A leucine flanked by two acidic residues sat in the middle of our site, on a strand beside a helix. The target was a nuclear transport factor 2 family protein from Miniimonas, and the binder was a nanobody. Every structure and outcome here was predicted by computation, and none was checked by experiment.

The target sequence: MIEPSGTASLHEAESAFQVAFRTGDVVALEEILHPDVRYVGPDGITVDRAADLAARRSGVLVLDEVVELDREVQVFGPVGVSRVLLHLAGSVSGQPIDATLIYTRTWQWVEGRWIVVAAHASLGAVGSQVQAA

The starting nanobody: QVQLVESGGGLVQAGGSLRLSCAASESLSSIYKIGWFRQAPGPEREFVATILLSKGRTYYRNSVKGRFTISRDNAKNTVYLQMNNMKPEDTAVYYCAADTGSDKRTNGGYDYWGQGTQVTVSS

The predicted pose of the binder on its target:
């Protein structure tokens, strides 16, 4: 099946976002996130763009490992939705995290690029384990 | 280009076991991860299990954890999904998929997919 051109560009945008997300690239994240974006975490707490960027600048959120297990994108004209299943390892406020989350991101096509306007994460139905050699 | 061939599907009674195989056309050392997915009647494919081939780290959908085991045999270029204590809700077409981890993919999905093998669990 031939992928629509809008879908291909959303895949590229999602991938660029994930590089910035994994590396904590605040400059890139600020360019991709709408100023009024709201992110709702798996605990139900809403975080705005300023708080998200501050957590990364301060080292409150540190990611040591990000593994993408699944991805799906959909495009509805100028609106895009990406759903990604990610396993994260790292720390939040010094507390270790090792969790699998489903991120749903809503994107808007504006002046030739995709911007994230909303995001939500929930606990994924996936665990991890190290297989013995 | 990687080719993947699934085998081992079939009919099994609830509580039974089945082992699926995913034979790869290339060495597993050239592949970053292989995953199993399934699609029941309905629109959604769902993740089942993944193995990262360099370190052997595995990930499982919670509903199969403890019942299913993903493993590999590097000499045979094959990844397995051992399915134990099977339930009717495990009925689906099972697909294996590979991500080669080339430079054009940073931490992405799966580029190569097999044809699928039907698994049916009867009560």
């Amino acid at each position: 099946m031939i992928e629509p051109s809008g879908t291909a560009s959303l895949h590229e945008a999602e991938s660029a976002f994930q590089v910035a997300f994994r590396t904590g690239d605040v400059v890139a994240l600020e360019e991709i996130l709408h100023p009024d974006v709201r992110y709702v975490g798996p605990d139900g707490i809403t975080v705005d763009r300023a708080a998200d960027l501050a957590a990364r600048r301060s080292g409150v959120l540190v990611l040591d490992e990000v593994v993408e297990l699944d991805r799906e994108v959909q495009v509805f004209g100028p609106v895009g939705v990406s759903r990604v299943l990610l396993h994260l390892a790292g720390s939040v406020s010094g507390q270790p995290i090792d969790a699998t989350l489903i991120y749903t991101r809503t994107w808007q096509w504006v002046e030739g690029r995709w911007i994230v306007v909303a995001a939500h994460a929930s606990l994924g139905a996936v665990g991890s384990q190290v297989q013995a050699a | 280009q990687v080719q993947l061939v699934e085998s081992g599907g079939g009919l099994v009674q609830a509580g039974g076991s089945l082992r699926l195989s995913c034979a790869a056309s290339e060495s597993l050392s050239s592949i970053y991860k292989i995953g199993w997915f399934r699609q029941a009647p309905g629109p959604e494919r769902e993740f089942v299990a993944t193995i990262l081939l360099s370190k052997g780290r595995t990930y499982y959908r919670n509903s199969v954890k403890g019942r299913f085991t993903i493993s590999r045999d590097n000499a045979k270029n094959t990844v397995y999904l051992q399915m134990n204590n099977m339930k009717p809700e495990d009925t689906a077409v099972y697909y294996c998929a590979a991500d080669t981890g080339s430079d054009k993919r940073t931490n992405g999905g799966y580029d190569y997919w097999g044809q699928g093998t039907q698994v049916t669990v009867s009560s």

Residues were numbered sequentially along each chain, without an antibody scheme. Each round made swaps in the best design so far, the reference, and was compared with it. At the outset, the nanobody's framework and CDR2 covered much of the target strand from Glu65 to Asp70, with binder Phe47, Thr50 and Tyr59 gathered around that leucine, Leu69.

## Round 1

We began with p.Tyr59Phe in CDR2 and p.Gly108Tyr in CDR3, and the predicted effect was neutral. Phe59 still lay against target Leu69 and His87 and added Val67 and Ser128, while Tyr108 reached target His11, Ser15 and Arg71. But the nanobody shifted, and its Phe47 left target Leu85 and its Thr50 left Leu69, perhaps cancelling the gains. Neither swap was kept.

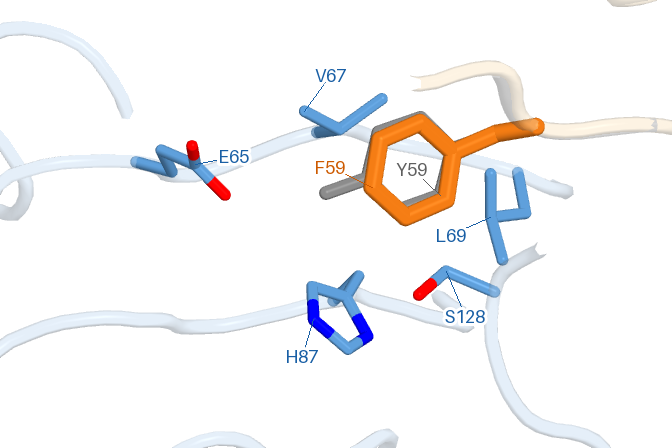
The p.Tyr59Phe swap, old side chain gray and new orange, with target residues including Val67, Leu69 and His87 in blue. The close-ups each come from a single predicted structure, whose polar contacts are dashed; the description keeps to bonds found in a majority of the models.

## Round 2

With p.Gly56Asp and p.Thr106Val, the modelled interaction stayed about the same. Asp56 in CDR2 found no lasting partner. In CDR3, Thr106 had grazed target Val19, whereas valine rested on target His11 and hydrogen-bonded to it through its own backbone. The reference stood.

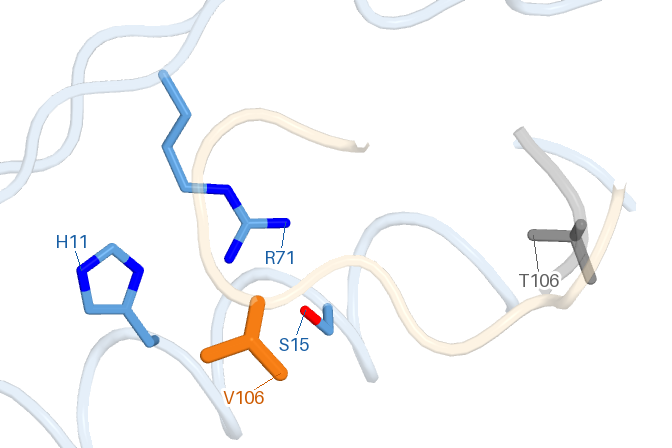
The p.Thr106Val swap beside target His11, Ser15 and Arg71.

## Round 3

The CDR2 pair p.Thr58Phe and p.Tyr59Gln was strongly disfavored by the calculation. No reliable pose emerged, so new contacts could not be read. Losing the aromatic ring over target Leu69 and His87 was one plausible cause, and added bulk near target Gly127 and Ser128 was another.

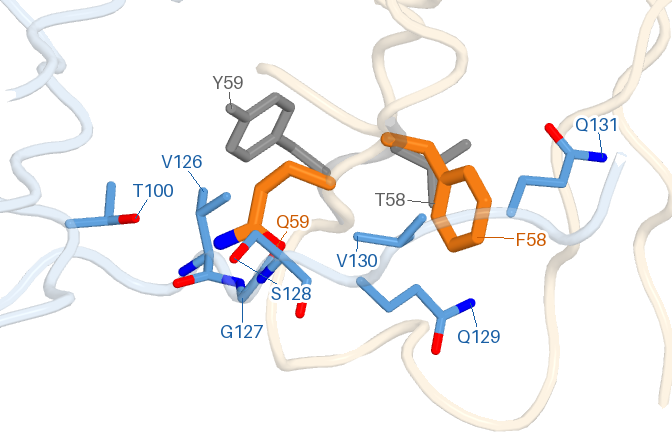
The p.Thr58Phe and p.Tyr59Gln swaps, overlaid on the earlier pose near target Gly127, Ser128 and Gln131.

## Round 4

For p.Tyr59His with p.Asn107Asp, the predicted effect was negative. Tyr59 had covered target Leu69 and His87, and Asn107 in CDR3 had hydrogen-bonded to the backbone of target Val66. Aspartate lacks asparagine's side-chain hydrogen-bond donor, which may have mattered, but the new pose was too uncertain to tell.

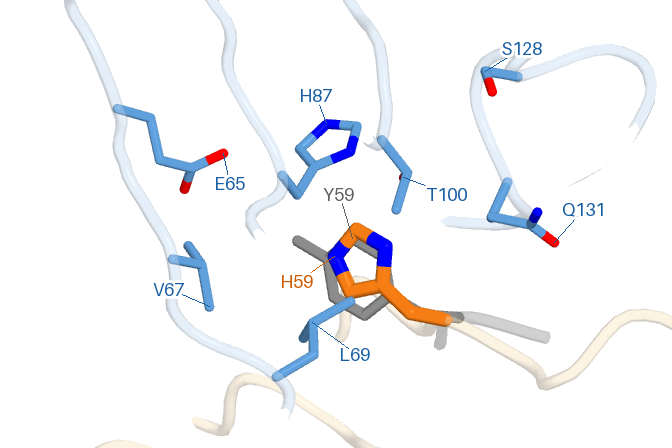
The p.Tyr59His swap among target Val67, Leu69 and His87.

## Round 5

Next came p.Ser54Glu and p.Gly108His, and the modelled interaction got stronger. Position 54 in CDR2 had no stable contact before or after. Gly108 had only brushed target Glu68, but histidine hydrogen-bonded to target Asp70 and paired backbone to backbone with Arg71. That suggested His108 as the contributor, although it was not tested alone. Both swaps entered the reference.

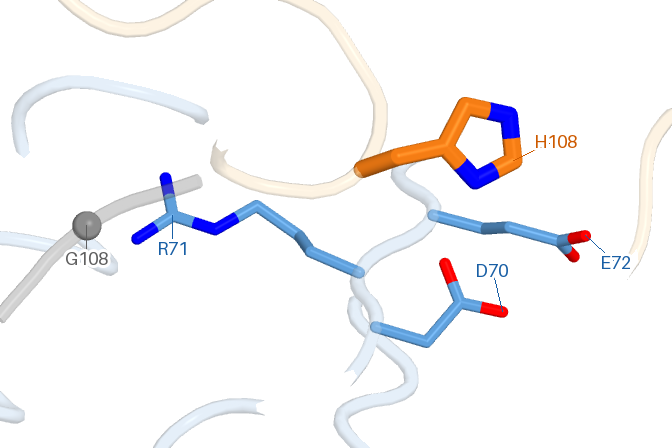
The p.Gly108His swap with target Asp70, Arg71 and Glu72.

## Round 6

The CDR3 swaps p.Thr106Val and p.Gly109Pro were favored by the calculation, and both were carried forward. Two marginal contacts became real packing: Val106 on target Val19, and Pro109 on target His11 and Arg71. The pose moved, and binder Tyr110 lost a hydrogen bond to the target's Leu69 backbone. Proline may have stiffened the loop while offering a ring to pack against; the valine had already appeared in a neutral pair.

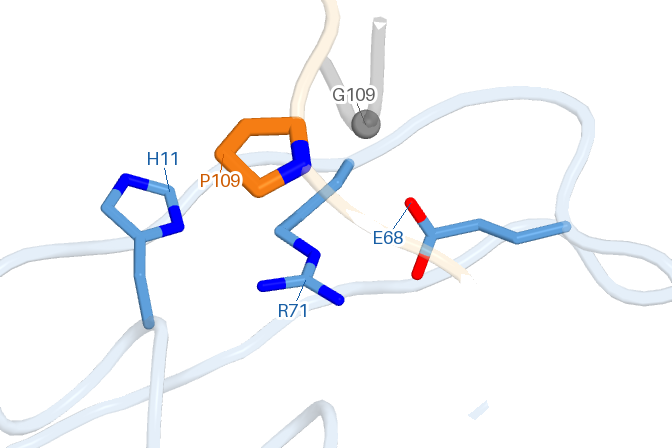
The p.Gly109Pro swap with target His11, Glu68 and Arg71.

## Round 7

After p.Pro109Thr and p.Tyr110Phe, the modelled interaction got weaker. Thr109 kept target Arg71 and hydrogen-bonded to Glu68 but gave up His11, while Phe110 settled onto target Leu69. As the pose shifted, binder Asn107 lost its bonds to target Glu68 and Arg71. The new contacts apparently did not repay the disturbance to the loop.

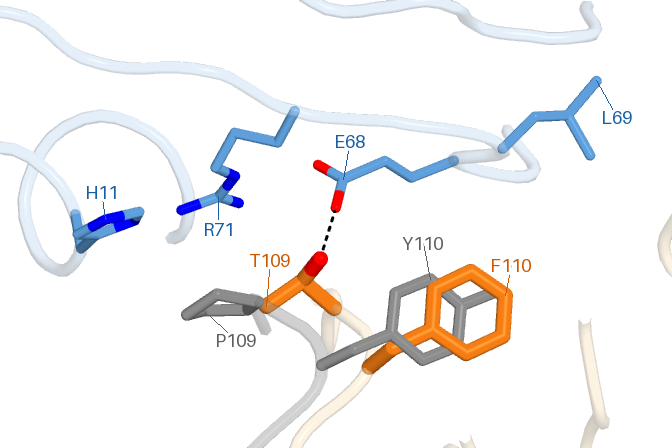
The p.Pro109Thr and p.Tyr110Phe swaps near target His11, Glu68, Leu69 and Arg71.

## Round 8

Combining p.Thr50Arg with p.Asn107Glu had a strongly negative predicted effect. In the reference, Thr50 in CDR2 touched target Leu69, and Asn107 tied the target's helix, at Ser15 and Gln18, to its strand, at Val66, Glu68 and Arg71. Longer, charged side chains may have fitted poorly, though there was no dependable pose to inspect.

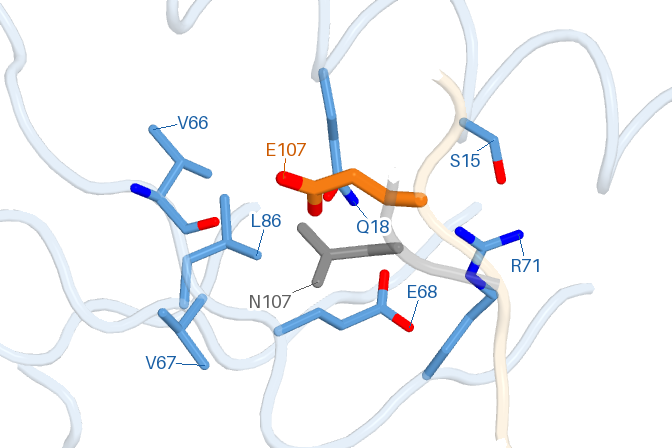
The p.Asn107Glu swap, overlaid on the earlier pose near target Ser15, Gln18, Val66 and Glu68.

## Round 9

With p.Leu52Val and p.Tyr59His, the modelled interaction became much weaker. Leu52 in CDR2 had leaned on target Val67, which the shorter valine scarcely reached. His59 retained target Leu69 and His87 but lost tyrosine's contacts with Glu65 and Val67. Both swaps thus withdrew from Val67, a likely cost in hydrophobic packing.

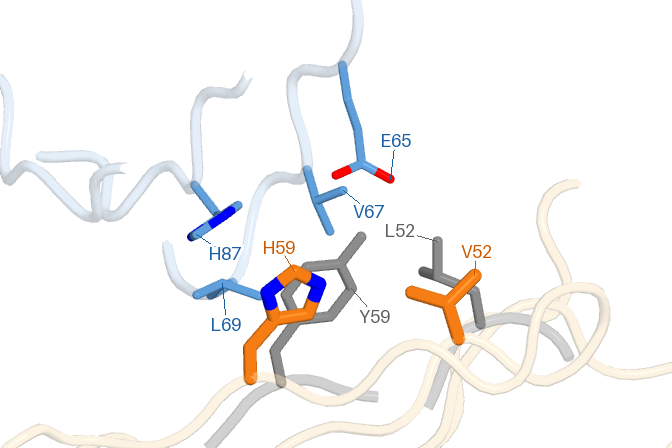
The p.Leu52Val and p.Tyr59His swaps facing target Glu65, Val67, Leu69 and His87.

## Round 10

The pair p.Ile34Met and p.Arg57Lys left the prediction essentially unchanged and was not kept. Position 34 in CDR1 made no sustained target contact either way. In CDR2, lysine preserved arginine's salt bridge to target Glu65, suggesting that either positive side chain could serve.

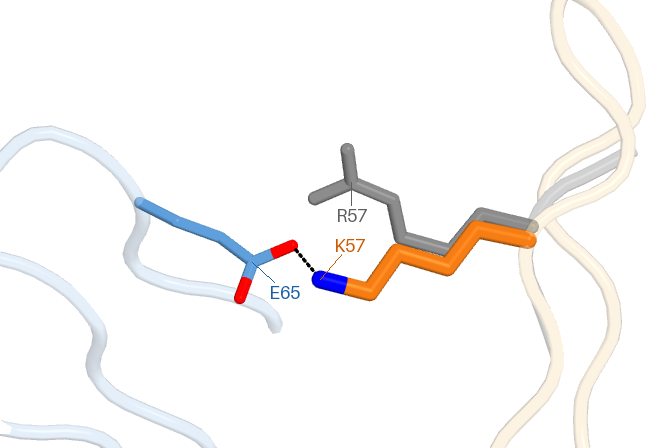
The p.Arg57Lys swap opposite target Glu65.

## Round 11

For p.Asp103Glu and p.Arg105Glu, both in CDR3, the predicted effect was neutral. Position 103 remained without a steady partner. Arg105 had sat near target Arg22, positive against positive, and glutamate turned that into a salt bridge. The contacts did not explain why this brought no gain, and the reference stayed.

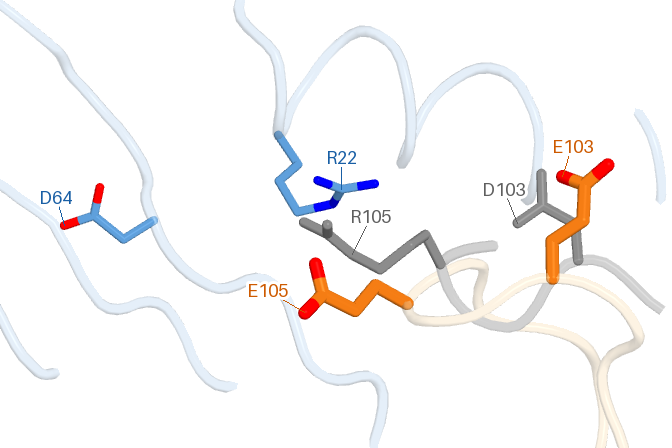
The p.Asp103Glu and p.Arg105Glu swaps with target Arg22 and Asp64.

## Round 12

Together, p.Asn107Ser and p.Pro109Gly were disfavored by the calculation. Ser107 kept its backbone bonds to target Ser15 and Arg71, but lost those that asparagine's side chain had made to Gln18, Val66 and Glu68. Gly109 surrendered the packing on target His11 and Arg71. Shorter reach and a looser loop could both have contributed.

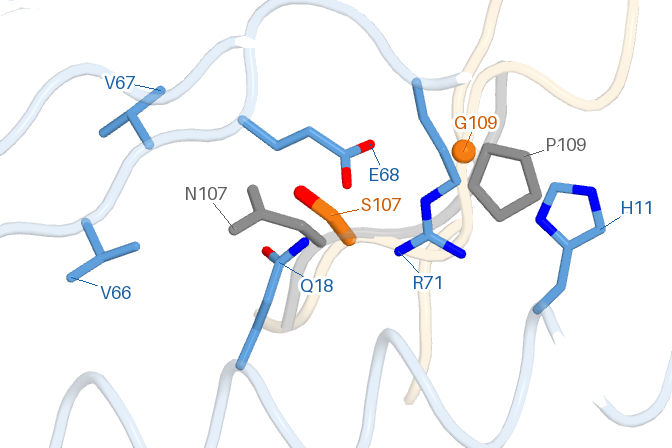
The p.Asn107Ser and p.Pro109Gly swaps among target His11, Gln18, Val66, Glu68 and Arg71.

## Round 13

Then came p.Asn107Gly and p.Tyr110His, whose predicted effect was negative. Glycine lost the whole hydrogen-bond network at 107, and His110 merely skimmed target Leu69, much as tyrosine had. The nanobody shifted, and its Pro109 came away from target His11. The missing asparagine seemed the likelier cause.

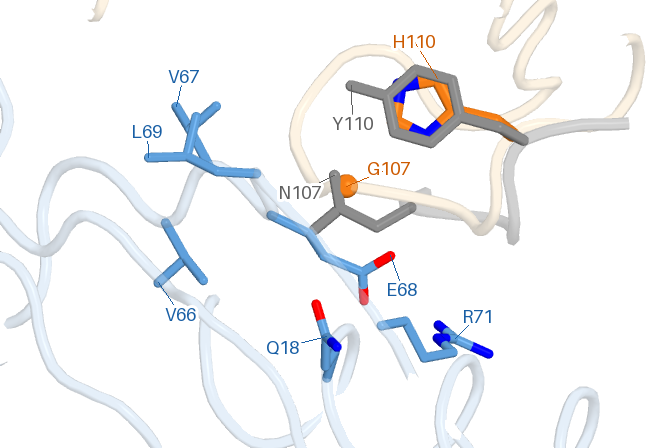
The p.Asn107Gly and p.Tyr110His swaps near target Gln18, Glu68 and Leu69.

## Round 14

Under p.Tyr59His and p.Arg105Lys, the modelled interaction weakened sharply. His59 again let go of target Glu65 and Val67. Lys105 bonded through its backbone to target Ser15, while binder Val106 left target Val19 and binder Asn107 lost target Gln18 and Val66. Despite some fresh CDR3 contacts, either swap could have been responsible.

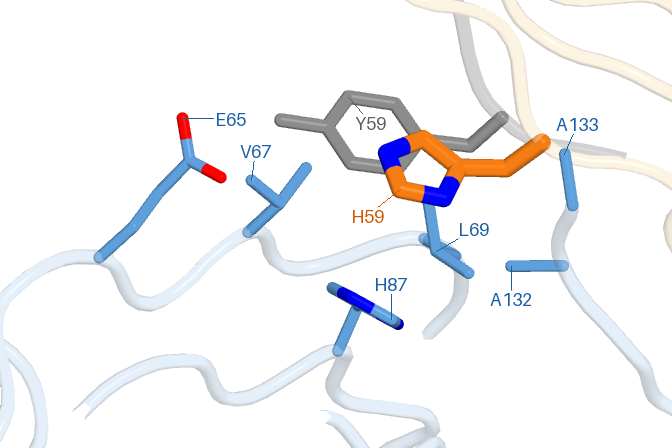
The p.Tyr59His swap with target Glu65, Val67, Leu69 and His87.

## Round 15

Pairing p.Gly101Arg with p.Arg105Glu had a positive predicted effect, and both joined the reference. Glu105 removed the like-charge pairing with target Arg22 and hydrogen-bonded to it through its own backbone. Binder Tyr110 regained the target's Leu69 backbone, although Thr50 lost its packing and Tyr59 its hydrogen bond. Arg101, like the glycine, held no steady target contact. Since Glu105 had also appeared in a neutral pair, Arg101 may have helped indirectly, perhaps by shaping CDR3.

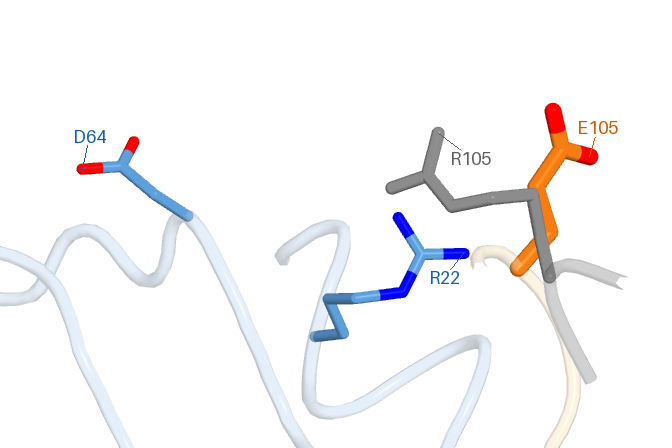
The p.Arg105Glu swap beside target Arg22 and Asp64.

## Round 16

The CDR3 swaps p.Asp99Leu and p.Pro109Gly were heavily disfavored by the calculation. Gly109 lost proline's packing on target His11 and Arg71, and binder Glu105, Val106 and Asn107 lost contacts with target Arg22, Val19 and Ser15, respectively. The loop seemed to loosen along the helix. Position 99 had no stable target partner either way, but might have affected the loop's shape.

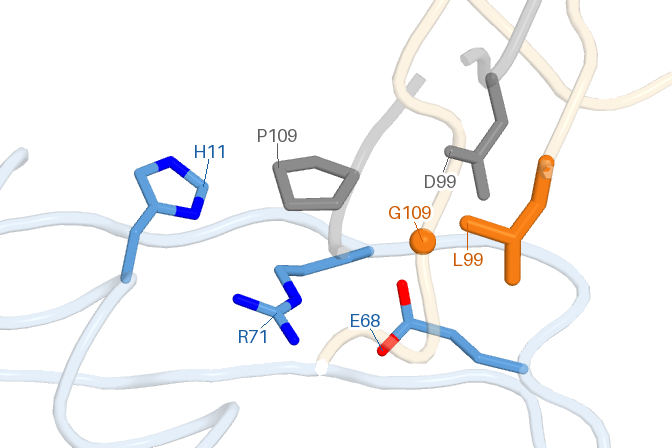
The p.Asp99Leu and p.Pro109Gly swaps with target His11, Glu68 and Arg71.

## What the predictions favored

The best design overall came from round 15 and carried p.Ser54Glu, p.Gly101Arg, p.Arg105Glu, p.Thr106Val, p.Gly108His and p.Gly109Pro. The calculation favored it far above the start and modelled its interface with confidence.

Its sequence: QVQLVESGGGLVQAGGSLRLSCAASESLSSIYKIGWFRQAPGPEREFVATILLEKGRTYYRNSVKGRFTISRDNAKNTVYLQMNNMKPEDTAVYYCAADTRSDKEVNHPYDYWGQGTQVTVSS

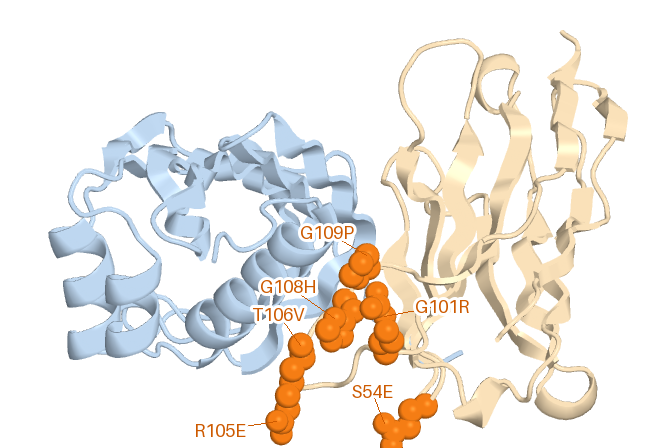
The whole final complex, target pale blue and binder pale orange, with side chains that differ from the start as orange spheres.

So what did this target want? Over its Val67, Leu69, Leu85 and His87, the predictions favored broad hydrophobic cover from binder Phe47, Leu52 and a tyrosine, or possibly phenylalanine, at 59. Around that patch, a positive side chain at binder 57 met target Glu65, binder Lys33 bonded to the target's Glu68 backbone, and binder Phe37 rested on target Asp70.

In CDR3, they favored Asn107, whose amide linked the target's helix and strand, and Pro109 against target His11 and Arg71. The best design also placed a small hydrophobic Val106 on target Val19, an acidic Glu105 by target Arg22, and Tyr110 at the target's Leu69 backbone. His108 stayed, though its initial hydrogen bonds were not among the final contacts.

As for what to avoid, the calculation disfavored every design that replaced Asn107 or Pro109, or put histidine or glutamine at 59, as well as those with Val52, Arg50 or Leu99. Because swaps always came in pairs, each of these single-position lessons remained an inference.